# Fitting a nanobody to a PilZ domain protein

Our target is a PilZ domain-containing protein from Exiguobacterium, possibly just one domain of it: MKIKRNESFRYQFDQPVSGEFYLVKEGRRTPVGSMKIHNLSPSGMAIATPLKLPIDRSMSIVVEFSLLPGLEPLKLNGRILHEKWLDDQRLYGILLETMKEEQQQIIDMIKQFVKTTS

Our starting binder is this nanobody: EVQLVESGGGLVQPGGSLRLSCAASGRISSFKFVAWYRQAPGKGRELVAGIYKNGHTQYADSVKGRFTISRDNAKNTLYLQMNSLRPEDTAVYYCVAAYSYGISTSASYSEPGVYWGQGTLVTVSS

Backbone model:
Amino acid sequence: MKIKRNESFRYQFDQPVSGEFYLVKEGRRTPVGSMKIHNLSPSGMAIATPLKLPIDRSMSIVVEFSLLPGLEPLKLNGRILHEKWLDDQRLYGILLETMKEEQQQIIDMIKQFVKTTS
Amino acid sequence: EVQLVESGGGLVQPGGSLRLSCAASGRISSFKFVAWYRQAPGKGRELVAGIYKNGHTQYADSVKGRFTISRDNAKNTLYLQMNSLRPEDTAVYYCVAAYSYGISTSASYSEPGVYWGQGTLVTVSS
Repeated sequence: MKIKRNESFRYQFDQPVSGEFYLVKEGRRTPVGSMKIHNLSPSGMAIATPLKLPIDRSMSIVVEFSLLPGLEPLKLNGRILHEKWLDDQRLYGILLETMKEEQQQIIDMIKQFVKTTS
Repeated sequence: EVQLVESGGGLVQPGGSLRLSCAASGRISSFKFVAWYRQAPGKGRELVAGIYKNGHTQYADSVKGRFTISRDNAKNTLYLQMNSLRPEDTAVYYCVAAYSYGISTSASYSEPGVYWGQGTLVTVSS
């Protein structure tokens, strides 16, 4: 079963981190929207946005974030898996479609974030 | 509801100095990140210098050793001391205060919890 997450590392941000996203369906993209990243792992993330996002297997999401100001942003493809309601806001679970190199980039970016903000 | 007002910009010769100030209407110590960004003509906004809540500072490589960011929590004021100015430092300089760490260069202007000043022009020219 490919849907089950089996991750050894997921970082929870004390304060959500800003990023951007857009949706893609049949080669067409939406305007860029803003998001707040609540947690991040090499293969997944939880985001909040004021926009209501469709949970549609034919759509993909492209996320872009740097975690810290002035760092090179990471731009990743993913899929919206589910939504849940938490503390009067909608959280979306995102499966990140990452290769090994991108997974390592996420790990390194989180390590740098922790070093800088701790 | 948070207002930031920059001052101190102007025309200066190469090698000169300027000090920018940013007065905040809210408590500056409560933000996770306070910073100066700049935008040169025809370019996007870029981070110049920032102070994290824990006191850690960050500088763009192009300004390290020449610019110093500081804040005065009692006066709710953020400062940028700019020394050894060069023509490439010519830009509109913006004060930024944020309750989050991720500030996108393209979409962050209207982001909730991220506040921008109106900008102050610095021109470095002979």

Every structure and every effect on binding here is computed, not measured. Numbering runs sequentially along each chain, with no antibody scheme.

Think of the site as two neighboring patches. On one, the target's strands present S18, E20 and K36, polar partners for the binder's CDR3. On the other, a target loop carrying L68, P69 and G70 lies beside a helix carrying F113, T116 and T117, and this is where CDR2 sits. Off to the side, CDR1 meets the target's Q15.

We compare each mutant with the running best, which at first is the starting design.

## CDR3 on the strands, CDR2 on the loop

We begin in CDR3. After A107G, the binder is expected to bind about as before. The alanine only grazes the target's E20, and so does the glycine, so the methyl group seems to contribute little here. The binder's H56 picks up a hydrogen bond to the backbone of target T116, without evident benefit. We keep the alanine.

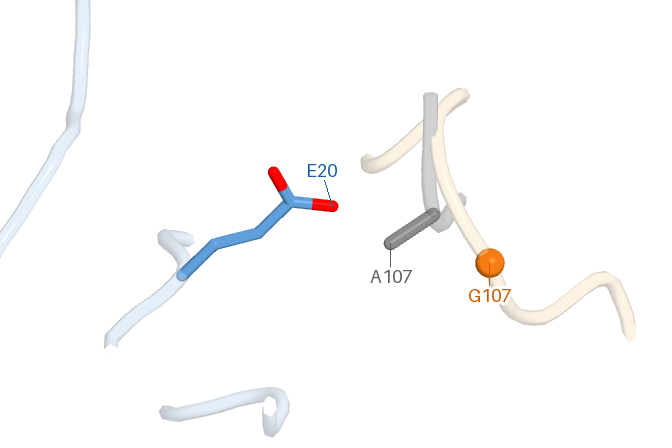
A107G beside the target's E20, with the old side chain in gray, the new in orange and target residues in blue. These views use one predicted model apiece and draw its polar contacts as dashes; the description keeps to bonds found in a majority of the models.

Over in CDR2, the Y52W mutant's predicted affinity decreases. The tyrosine rests against the target's L68, P69, T116 and T117, spanning loop and helix. With tryptophan, the binder cannot be placed reliably, so we have no new contacts to read. Perhaps the larger ring does not fit. Tyrosine stays.

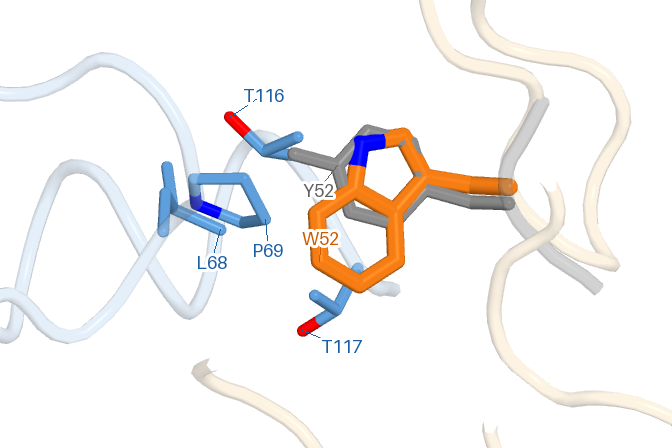
Y52W with the target's L68, P69, T116 and T117.

Now E111D, in CDR3: the prediction is favorable. Glutamate hydrogen-bonds to the target's S18 and forms a salt bridge with its K36. Aspartate, a carbon shorter, keeps both interactions, though it gives up the packing against K36. Meanwhile, binder Y101 gains a backbone-to-backbone hydrogen bond with target S18, and binder Y109 meets target V32. The shorter acid may let CDR3 settle closer to the strands. This mutant becomes the running best.

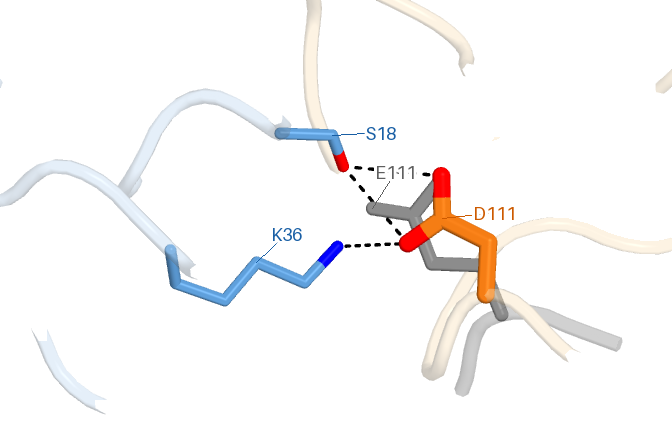
E111D with the target's S18 and K36.

Take Y52F, in CDR2. Its expected consequence for complex formation is a loss. Phenylalanine lies against the target's L68, P69 and T116, just as tyrosine does in the running best. Only the hydroxyl is gone, and the contacts do not explain why that matters. We leave this edit behind.

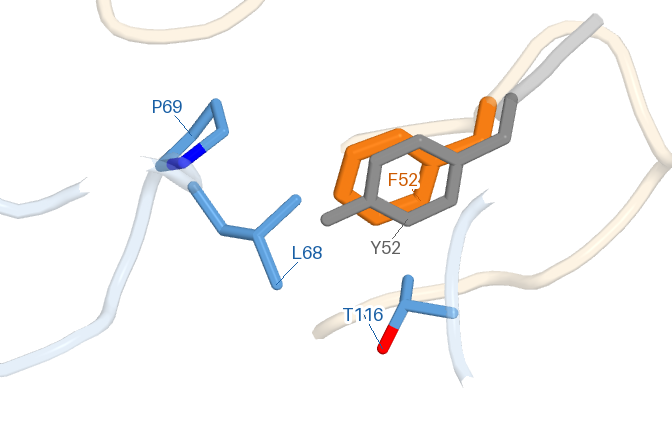
Y52F with the target's L68, P69 and T116.

## CDR3 beside the target's S18 and K36

After S100Y, the binder is predicted to hold on about as well as before. Serine hydrogen-bonds to the target's S18 and K36, whereas tyrosine leans on its P16 and K36. Elsewhere, binder L47 reaches target G70, and binder Y109 leaves target V32. It looks like an even trade of polar bonds for packing, and the running best stands.

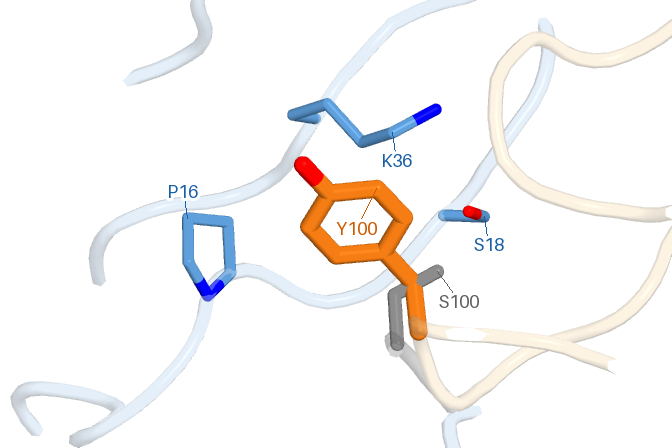
S100Y with the target's P16, S18 and K36.

At the same position, the S100G mutant's computed affinity falls. Glycine has no hydroxyl to offer the target's S18 and K36, and it may also make CDR3 floppier. That remains an inference, because no dependable bound arrangement emerges. Serine stays.

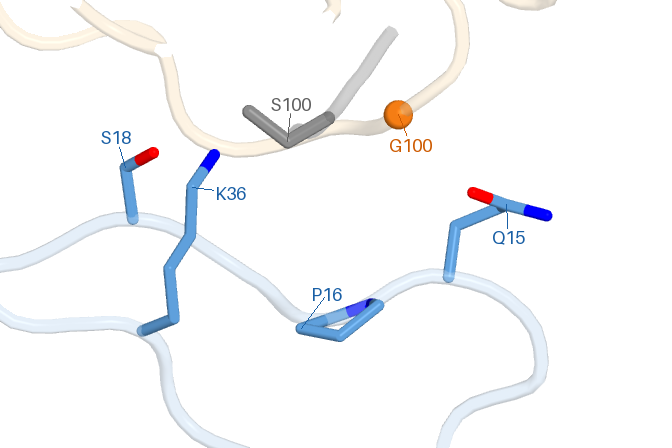
S100G with the target's Q15, P16, S18 and K36.

## Around the target's Q15 and P69

Here two edits come together, K32Y in CDR1 and Q58Y in CDR2, and the prediction is strongly favorable. Y32 lies against the target's Q15, as the lysine did. Y58 replaces glutamine's hydrogen bond to the backbone of target P69 with packing across P69 and G70. Proline and glycine offer the kind of surface that often suits a flat aromatic ring.

The rest of the binder adjusts. Its N54 settles against target T117, its Y101 hydrogen-bonds to target D14, and its S100 swaps a hydrogen bond with target K36 for packing. Its F33 and Y109 lose touch with target P69 and V32, respectively. We cannot divide the credit between the edits, and both go forward.

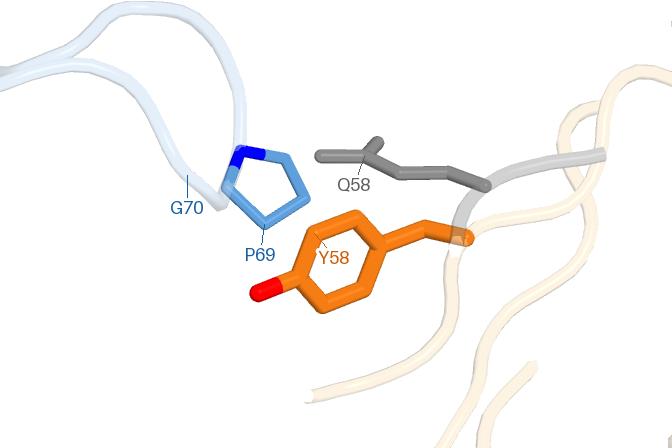
Q58Y with the target's P69 and G70.

On this new background comes S100Y again, and the modelled result is a loss in binding. The ring contacts the target's Q15, P16 and K36, but serine's hydrogen bond to S18 goes. The binder's F33 and Y52 gain contacts with target P69, and its Y99 backbone bonds to Q15. However, binder H56 leaves target T116, binder Y58 leaves P69, and binder Y101 loses its bond to target D14. Making room for the ring may disturb more useful contacts than it creates. We keep serine.

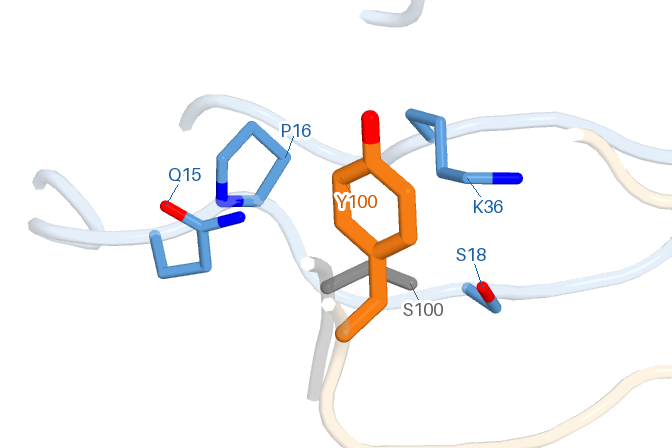
S100Y with the target's Q15, P16, S18 and K36.

After Y52L, in CDR2, the binder is predicted to bind more tightly. By now the tyrosine rests only on the target's L68, and leucine merely brushes L68, T116 and T117. The gains appear elsewhere: binder F33 returns to target P69, the backbone of binder T105 bonds to target E20, and binder S106 meets target V32. Binder N54 does lose its bond to the backbone of target S118. A smaller, nonaromatic side chain may let the whole interface seat better. Leucine joins the running best.

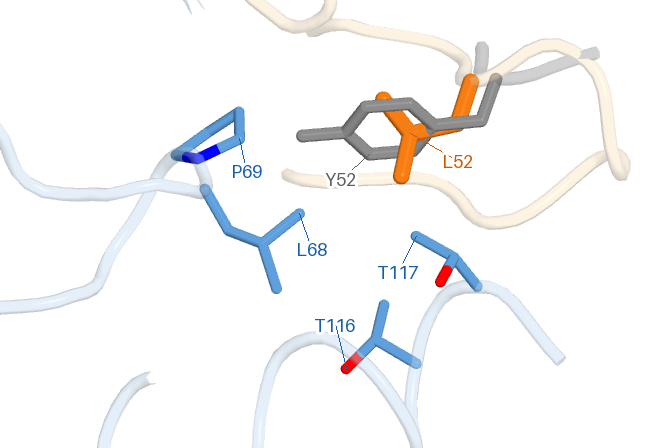
Y52L with the target's L68, P69, T116 and T117.

## The middle of CDR3

With G102D and I103V together, predicted affinity drops sharply. In the running best, the backbone of G102 hydrogen-bonds to the target's S18, which I103 only skims. The mutant yields no trustworthy complex. Glycine permits close approaches and backbone angles that other residues find difficult, so its replacement is a plausible cause, but neither edit is tested alone. Both are dropped.

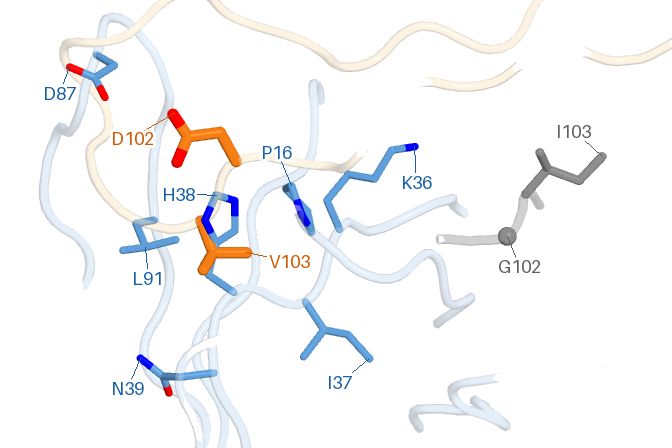
G102D and I103V laid onto the earlier design's pose, with target residues including P16, K36, I37, H38 and N39.

Consider S100Y with L52 in place: no clear effect on predicted binding. Tyrosine again gives up serine's bond to the target's S18 and lies against its P16 and K36. The binder's Y99 backbone and D111 gain hydrogen bonds to target Q15 and S34, respectively, while its Y109 loses the bond to target T49. These changes appear to cancel, so serine remains.

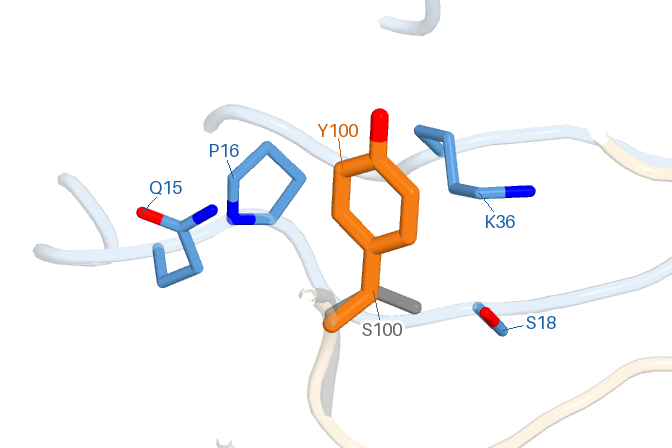
S100Y near the target's Q15, P16, S18 and K36.

## The flanks at the target's Q15 and P69

Next come Y32K and Y58Q, restoring the starting residues, and the computed consequence is a large loss in binding. K32 still touches the target's Q15 and even adds a salt bridge with its D14. Q58 touches target P69 but does not cover G70. The backbone of binder P112 also bonds to target K36. The new polar contacts apparently cannot replace the pair of rings, which we retain.

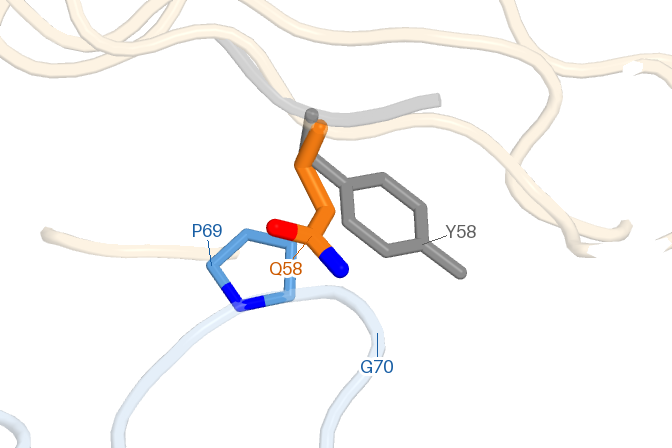
Y58Q with the target's P69 and G70.

After Y99N, in CDR3, predicted binding is about the same. Tyrosine scarcely reaches the target's Q15, and asparagine has only glancing contact with Q15 and P16. The binder's P112 gains its backbone bond to target K36 here too. This ring seems to do little at the interface, and the running best stays as it is.

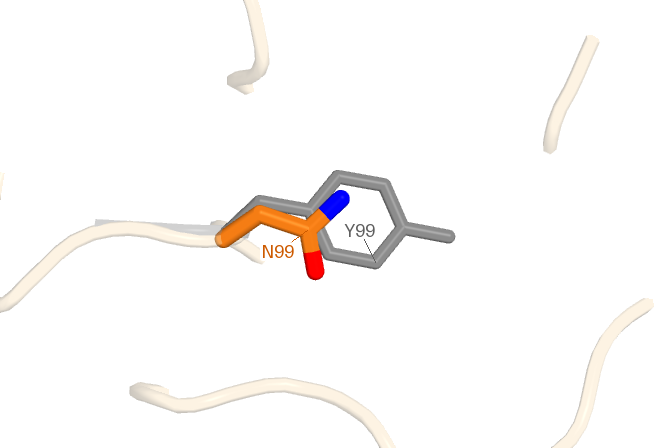
Y99N, with no target residue close enough to be drawn.

## From the target's E20 across to its helix

Further along CDR3, the S104Y mutant's expected affinity decreases. Serine hydrogen-bonds to the target's E20 and nestles against E20 and S34. Tyrosine touches target E20 and E64 but makes no such bond. The binder's T105 also loses its bond to E20, its S106 leaves target V32, and its Y101 lets go of target D14, although its P112 bonds to target K36. A bulky ring probably disrupts a close-fitting polar network. We keep serine.

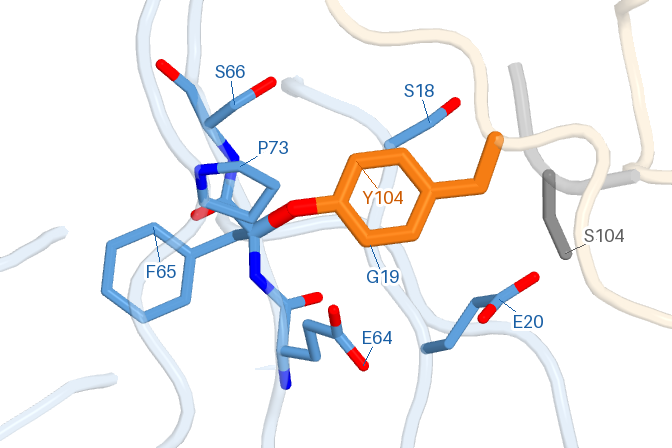
S104Y with target residues including S18, G19, E20 and E64.

Now pair Y32K in CDR1 with Y99V in CDR3: the prediction is unfavorable. Lysine again contacts the target's Q15 and forms the salt bridge with D14, while valine, like tyrosine, hardly meets Q15. Since position 99 tolerates asparagine, we might suspect the loss of Y32, but valine could carry a cost of its own. The contacts do not settle it, and neither edit is kept.

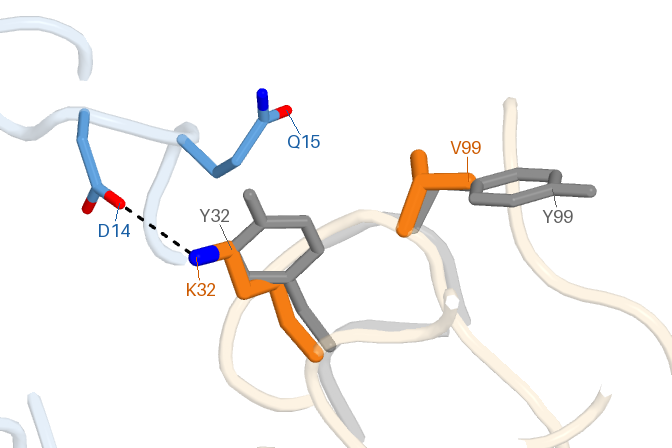
Y32K and Y99V with the target's D14 and Q15.

For L52R, in CDR2, the modelled consequence is a large loss in binding. Where leucine lightly touches the target's L68, T116 and T117, arginine hydrogen-bonds to the backbone of its L67 and presses against its F113. Binder Y101 also gains packing with target D14. The likely price is a charge in largely nonpolar surroundings, which new contacts need not repay. Leucine stays.

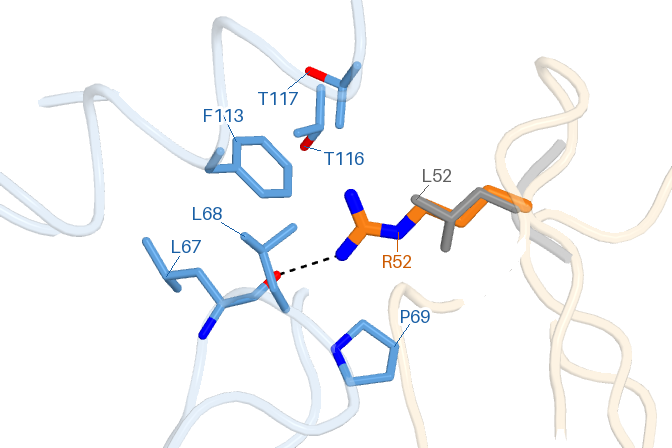
L52R with the target's L67, L68, P69, F113, T116 and T117.

## The whole interface

The best design overall carries K32Y, Y52L, Q58Y and E111D, and is predicted to bind far better than the start, with a confidently modelled interface. Here is its sequence: EVQLVESGGGLVQPGGSLRLSCAASGRISSFYFVAWYRQAPGKGRELVAGILKNGHTYYADSVKGRFTISRDNAKNTLYLQMNSLRPEDTAVYYCVAAYSYGISTSASYSDPGVYWGQGTLVTVSS

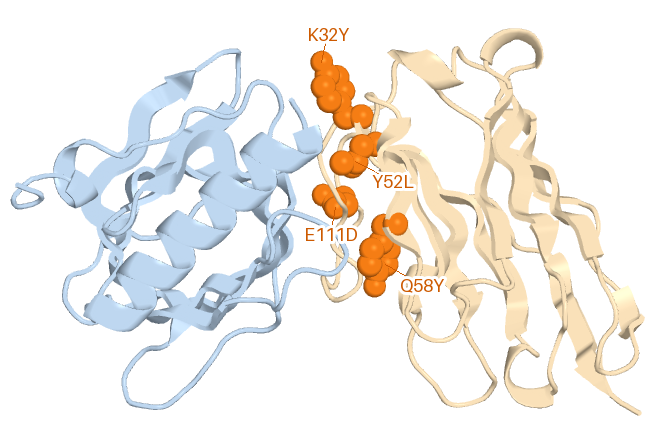
The whole final complex, with the target in pale blue, the binder in pale orange and side chains that differ from the start as orange spheres.

So what does this target want? Along its strands, the predictions favor compact residues in the binder's CDR3: serine at 104 for the target's E20, aspartate at 111 for its K36, and G102 and I103 left as they are beside its S18. At binder position 100, serine is sufficient; tyrosine never improves on it, and glycine does worse. The binder's Y101 and Y109 make broad contacts, though no mutant tests them.

On the flanks, the predictions favor tyrosines at binder positions 32 and 58 as a pair, against the target's Q15 and its P69 and G70. Between the target's loop and helix, they favor a modest aliphatic side chain, leucine, at binder position 52.

They argue against tryptophan, phenylalanine or arginine at 52, a bulky ring at 104, and trading the flanking tyrosines for lysine and glutamine, even when that trade offers a salt bridge.